Interviewer: The target is an FHA domain-containing protein from Micrococcus.

Target sequence: GRPAAQPTGPALELDGRLLPLDGDDLILGRSAERADLVIPDSSVSREHLRLLTVGSTVTLLDLGSRNGVQVNGRRVEGSTTLRDGDVVTVGQTELLFFGGTGGRP

Starting minibinder: NLVAAGLMTEKEGKRYFTRYEKAGRKKAFRMLTTEPLKIILYDADANPGKFDPEFVAFMRAIVEERERNQ

This is the structural model for those sequences.
Amino acid sequence: GRPAAQPTGPALELDGRLLPLDGDDLILGRSAERADLVIPDSSVSREHLRLLTVGSTVTLLDLGSRNGVQVNGRRVEGSTTLRDGDVVTVGQTELLFFGGTGGRP
Amino acid sequence: NLVAAGLMTEKEGKRYFTRYEKAGRKKAFRMLTTEPLKIILYDADANPGKFDPEFVAFMRAIVEERERNQ
């Protein structure tokens, strides 16, 4: 089925909550002090991955995380470009990626 | 934030952050594998003027260097 509501910009979804990617260079991790997107999961590194937005392209960069990153059940080797609907797994946490509707104004 | 802490002027803060932000972003581009860089460059080539030309040139140089060393 279609998602109930799509954000205008790129976002992650965690347990039904949307986490908009507010910025073009964000760190996702366990540390409230070091990460822009904080995941409360002990299996997630303090600085686990970086999300870079350039134009309409969102790229995930694994920051040498202890437990790695999976996208759609496949291990990320360094970095990968995210596509709408991708499932990102860090530690024991699954995040759904929304590419957004592309509305810039 | 050195500006918010009162340690530099607003003008100094703007110049410092601009230079710092560009260096940090170039470092991040260097950490990407080649395929995401090519995807970004394809988008940049299709949308002239949408991207900072300094970053486009930097990313292109990375890809060219890596492909030369294969």

All structures and binding changes here are computed predictions, not laboratory measurements.

What does the first trial, D43I in the binder, do?

Designer: D43, in helix 2, hydrogen bonds to the backbone and side chain of target S56. Isoleucine is predicted to destabilize the complex greatly, and the binder cannot be placed reliably. A branched hydrocarbon cannot make those bonds, so it probably suits this polar target loop poorly. The starting design stays.

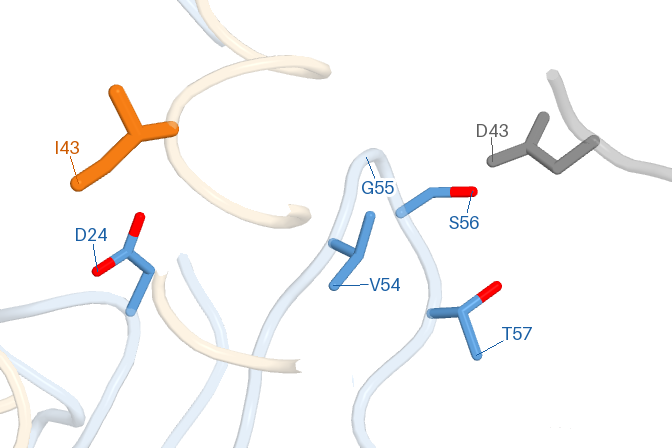
D43I near target V54, G55, S56 and T57, with the old side chain gray, the new one orange and target residues blue. Here and below, any dashes link polar atoms that lie close in one sampled model; the description keeps to bonds found in a majority of the models.

Interviewer: What about Y20E/I39D?

Designer: Binder Y20, in helix 1, has no steady target contact, while I39, in helix 2, rests against target T81. Computed binding goes up sharply, making this the best design so far. D39 now hydrogen bonds to T81. Elsewhere, binder R15 gains a salt bridge to target D24, binder R25 bonds to the backbone of target T53, and binder I40 reaches target T59. A polar partner may suit the hydroxyl of T81, but neither substitution can be credited alone. Both carry forward.

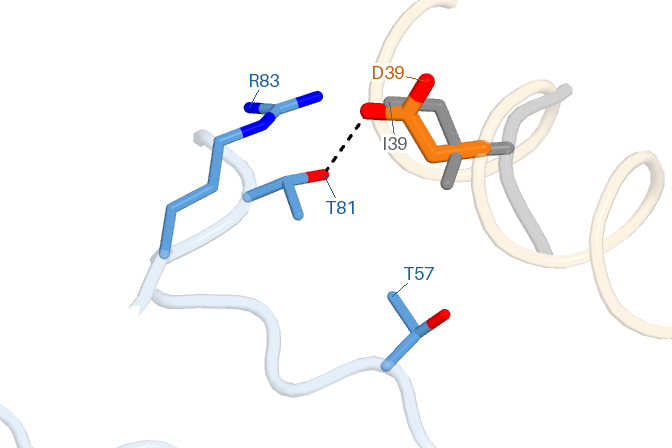
I39D with target T57, T81 and R83.

Interviewer: How does L32M/P36A compare with that design?

Designer: L32, in the loop between the binder's first two helices, touches target L52, and P36, in helix 2, nestles against target T59, S79 and T80. The pair brings a large predicted loss, with no dependable binding arrangement. Both replacements are more flexible and may loosen a close fit.

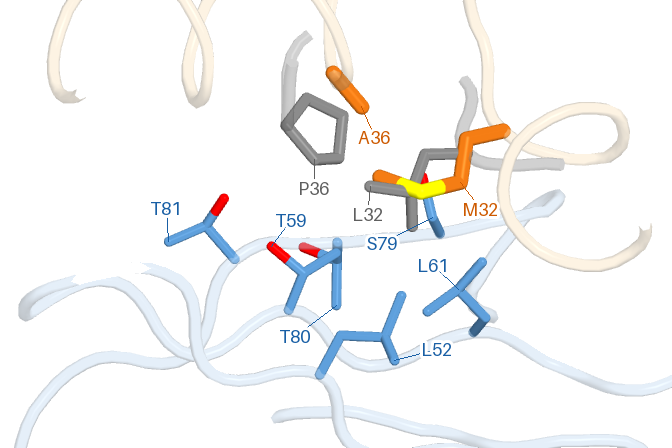
L32M/P36A with target L52, T59, S79 and T80.

Interviewer: And A28E/P36Q?

Designer: Binder A28, in helix 1, lies against target L52, and P36 has the same strand contacts as before. Predicted affinity falls steeply, and the binder's position becomes uncertain. Long polar side chains may be hard to accommodate where compact nonpolar ones sit, though either change could be responsible.

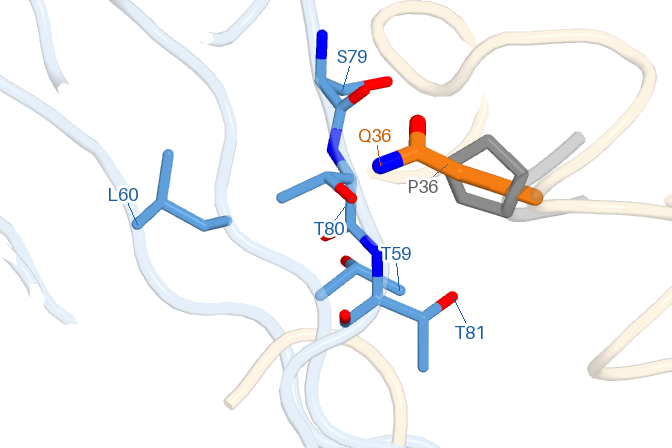
P36Q with target T59, S79 and T80.

Interviewer: What happens with T33N/I62L?

Designer: T33, in the binder's loop, touches target G78 and hydrogen bonds to target S79 through both backbone and side chain. I62, in helix 3, has no steady target contact. The modelled interaction gets weaker, so neither is kept. N33 retains the backbone bond and also bonds to the backbones of target E77 and S79, while binder R25 loses its bond to target T53. Threonine's shape may fit better, although I62L could contribute.

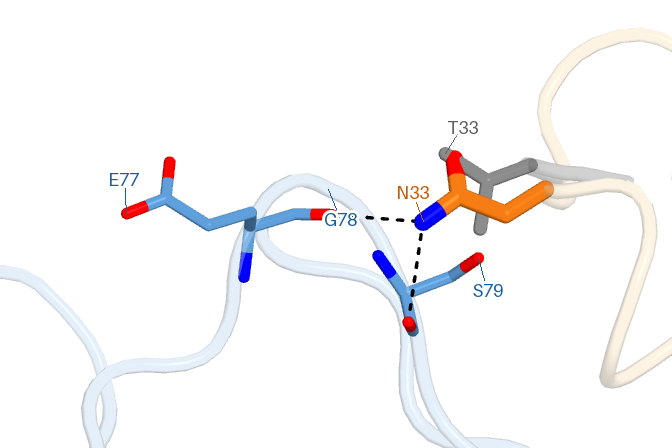
T33N with target E77, G78 and S79.

Interviewer: How does I40L fare?

Designer: I40, in the binder's helix 2, sits against target V54, T57 and T59. Computed binding goes down. Leucine touches the same residues, and binder A28 and D43 gain contacts with target R50 and T57 respectively, but the bond from binder R25 to target T53 disappears. The different branching may shift how the binder sits.

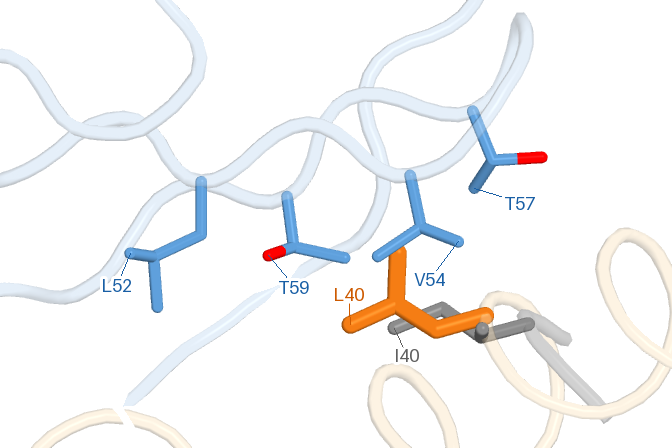
I40L with target V54, T57 and T59.

Interviewer: What comes of R25Q/P36V?

Designer: R25, in the binder's helix 1, lies against target D24, forms a salt bridge with it, and bonds to the backbones of target D24 and T53. Binder P36 covers target T59, S79 and T80. These substitutions are predicted to destabilize the complex severely, leaving no trustworthy contacts to read. Glutamine lacks the charge for a salt bridge and valine lacks proline's ring, so both may matter.

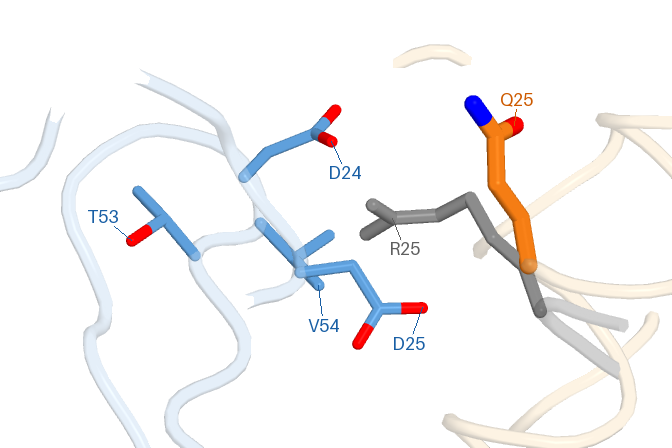
R25Q with target D24, D25 and T53.

Interviewer: What about L32Y/T33N?

Designer: In the binder's loop, L32 meets target L52, and T33 holds target G78 and S79. There is a large predicted loss, and no clear docking emerges. The earlier trial containing T33N costs less, which points toward the bulky tyrosine without isolating it.

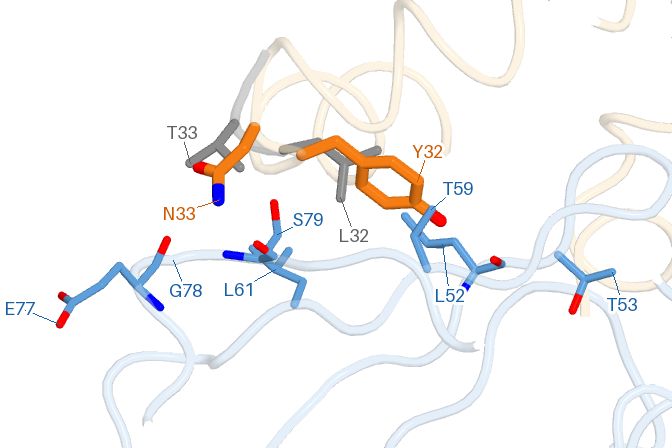
L32Y/T33N with target L52, G78 and S79.

Interviewer: And R15H/D43H?

Designer: Binder R15, in helix 1, pairs with target D24, while binder D43 bonds to the backbone of target S56. Predicted affinity falls a long way. H15 has no steady contact, H43 only grazes target T57, and binder R25 loses its bond to target T53. Losing polar contacts at separate sites probably adds up.

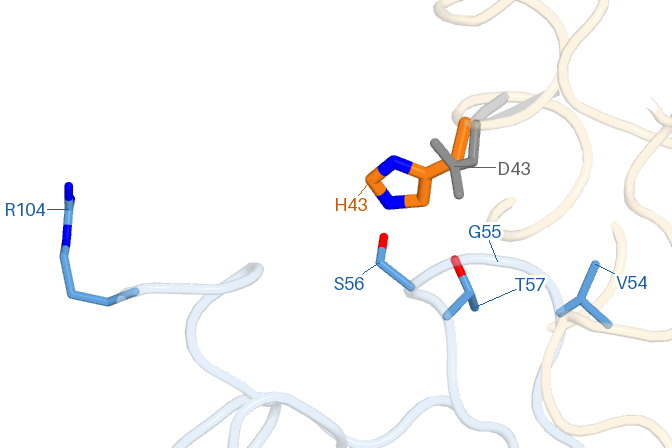
D43H with target G55, S56 and T57.

Interviewer: What does F29H do?

Designer: F29, in the binder's helix 1, leans on target V54. The modelled interaction gets much weaker, and the binder finds no convincing position. Histidine is smaller and more polar, so it likely makes a poor partner for valine's hydrocarbon surface.

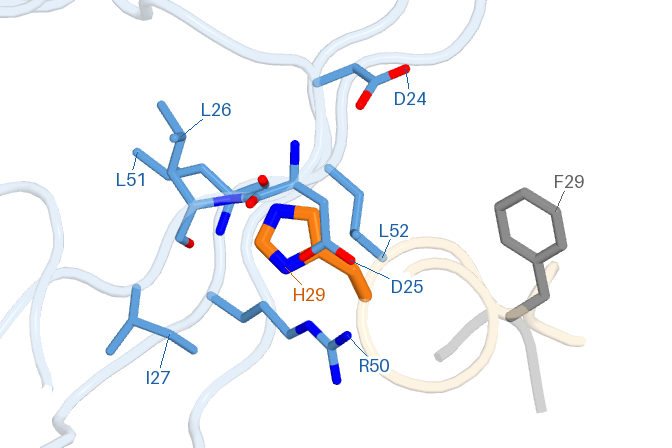
F29H with target D25, R50 and L52.

Interviewer: How about D43N?

Designer: Binder D43 starts with its bond to the backbone of target S56. Computed binding is essentially unchanged, and the best design so far keeps aspartate. N43 hydrogen bonds to target T57 instead. Set beside isoleucine, this suggests that a small hydrogen-bonding side chain matters more here than a negative charge.

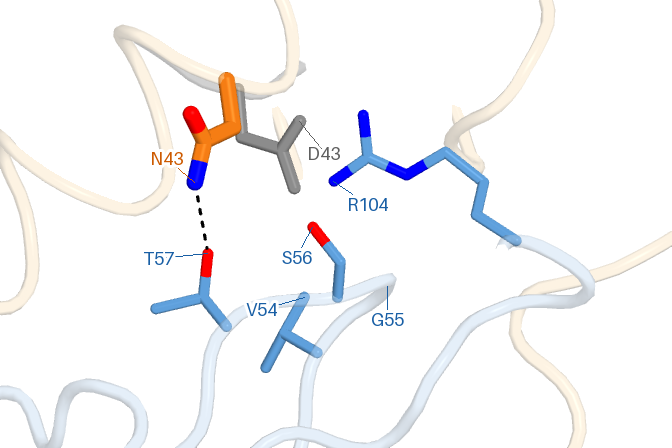
D43N with target S56, T57 and R104.

Interviewer: What happens with R25Y/P36H?

Designer: Binder R25 engages target D24 and T53, and binder P36 fits against target T59, S79 and T80. The result is a large predicted loss, with the binding geometry unresolved. Tyrosine cannot supply the salt bridge, and histidine may crowd the strands, but their effects cannot be separated.

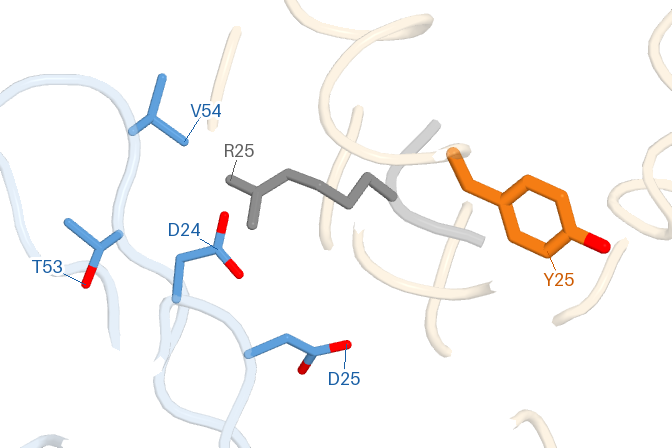
R25Y with target D24, D25 and T53.

Interviewer: And L32T?

Designer: Binder L32 makes a leucine-to-leucine contact with target L52. This substitution alone sends computed binding far down, and no reliable arrangement remains. Threonine is shorter and partly polar. Together with the paired methionine and tyrosine trials, that suggests a preference for both leucine's shape and its nonpolar character.

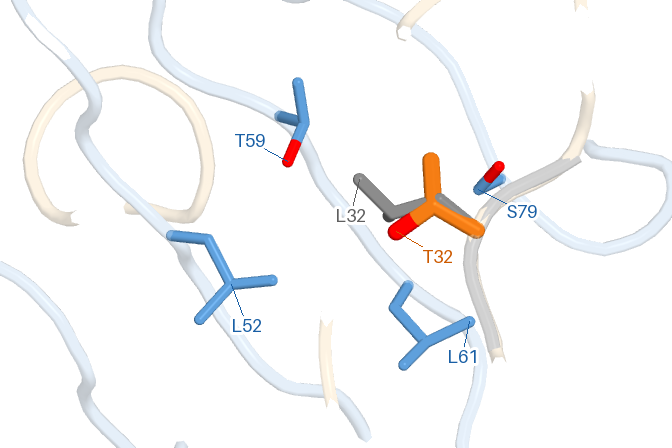
L32T with target L52, T59 and L61.

Interviewer: How does A28Q/M31I turn out?

Designer: Both sit in the binder's helix 1, A28 against target L52 and M31 against target L61. Predicted affinity falls sharply, and the new contacts are too uncertain to describe. As with glutamate, position 28 may lack room for a long side chain, though isoleucine may also miss methionine's reach.

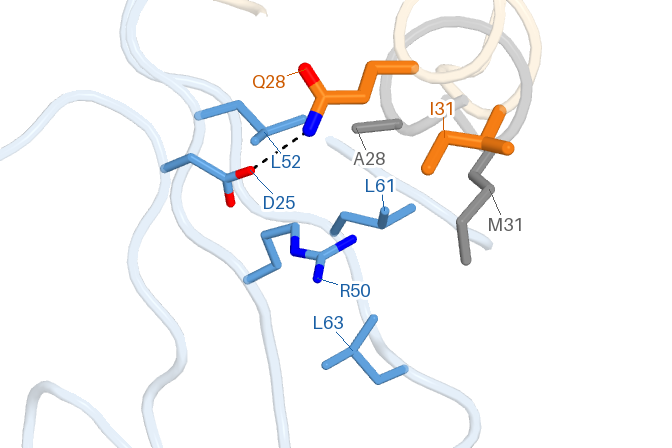
A28Q/M31I with target R50, L52 and L61.

Interviewer: What about F17R/T18R?

Designer: In the binder's helix 1, F17 just brushes target D24, and T18 has no steady target contact. The pair is predicted to stabilize the complex and joins the best design so far. Neither arginine makes a lasting contact, and binder R15 loses its salt bridge to target D24, so the contacts do not explain the gain.

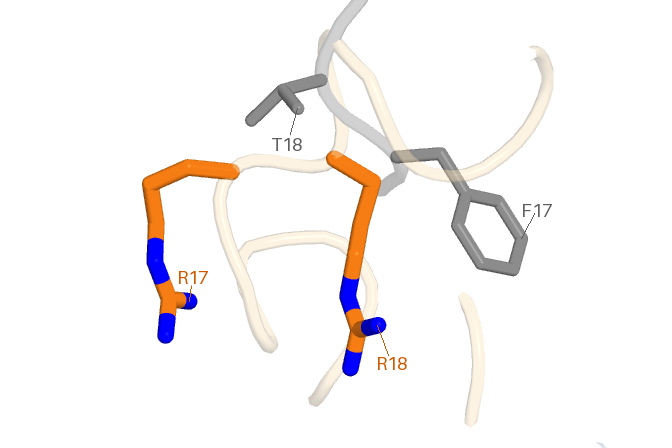
F17R/T18R, with no target residue close enough to be drawn.

Interviewer: What does D39W/D43Q do to that design?

Designer: Here binder D39 hydrogen bonds to target T81 and, through its backbone, to target R104. Binder D43 bonds to target T57 and forms a salt bridge with R104. The modelled interaction gets far weaker, with no credible placement. Both replacements are larger and uncharged, which may disrupt this polar patch, so the aspartates stay.

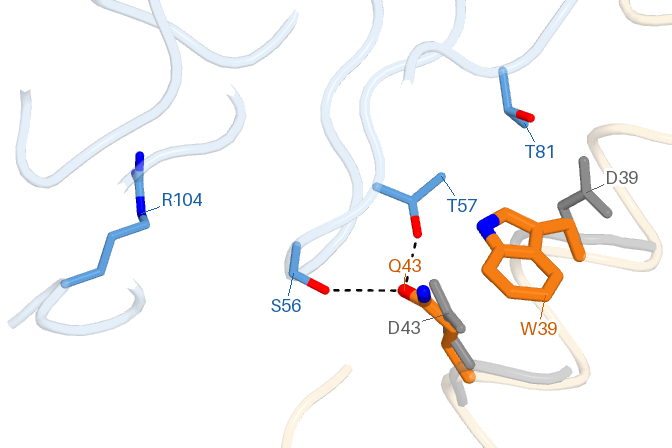
D39W/D43Q with target T57, T81 and R104.

Interviewer: And R25A?

Designer: Binder R25 still pairs with target D24 and bonds to the backbone of target T53. Computed binding goes down. Alanine has no steady contact, and binder I40 loses touch with target T59. Arginine's reach and charge appear useful. The larger losses in its earlier pairings may partly reflect replacing P36, although the surrounding sequence differs.

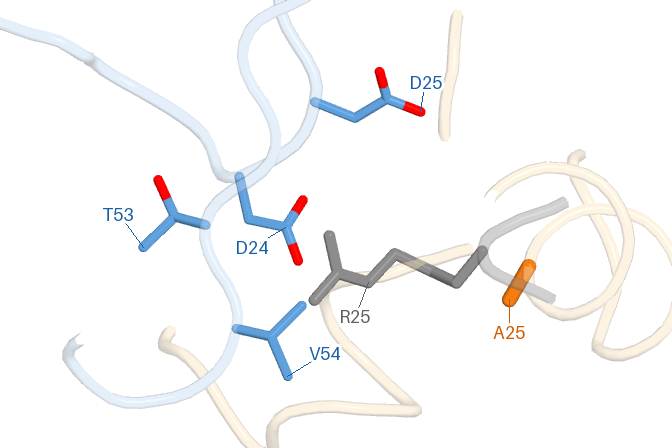
R25A with target D24, D25 and T53.

Interviewer: How does F51I fare?

Designer: F51, in the binder's loop after helix 2, rests on target V54 and G55. Predicted affinity rises, and the substitution is kept. Isoleucine preserves those contacts, while neighboring binder K50 gains a hydrogen bond to target S56. The smaller side chain may let the two loops settle together.

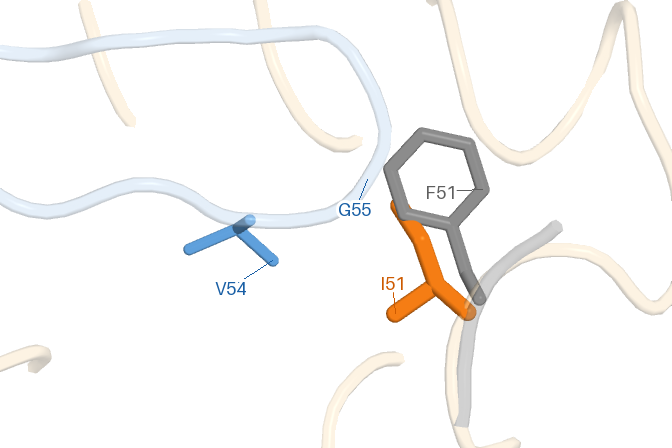
F51I with target V54 and G55.

Interviewer: Which design is best overall?

Designer: The one carrying F17R/T18R/Y20E/I39D/F51I, with a large predicted gain over the start and a confidently modelled interface.

Its sequence: NLVAAGLMTEKEGKRYRRREEKAGRKKAFRMLTTEPLKDILYDADANPGKIDPEFVAFMRAIVEERERNQ

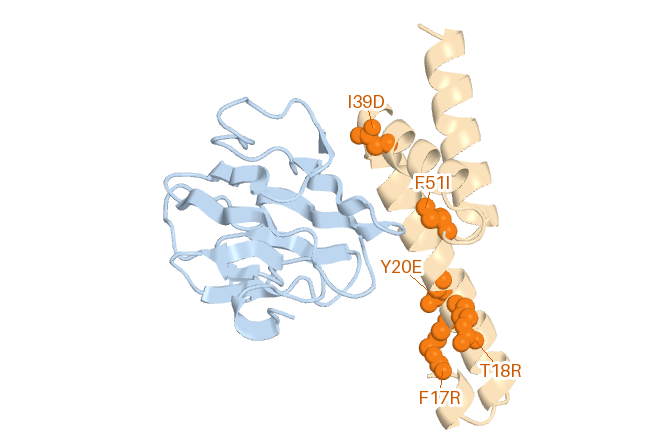
The whole final complex, with the target pale blue, the binder pale orange and side chains that differ from the start as orange spheres.

Interviewer: What does this target want from a binder?

Designer: The predictions favor a closely fitted nonpolar center on the target's strands: binder A28 and L32 on target L52, binder M31 on target L61, and binder F29 and I40 on target V54. Single substitutions support phenylalanine at 29, leucine at 32 and isoleucine at 40. The case for A28, M31, compact P36 and the hydrogen bonding of T33 to target S79 rests on paired changes.

Around that center, they favor arginine at binder position 25 facing target D24, and isoleucine over phenylalanine at 51. Aspartate at 39, facing target T81, is favored in combination with E20, as are the binder's arginines at 17 and 18 as a pair. Position 43 accepts aspartate or asparagine, although it has no steady contact in the final model. The predictions argue against polar replacements in the nonpolar center, added bulk at 28 or 36, and a hydrocarbon side chain such as isoleucine at 43.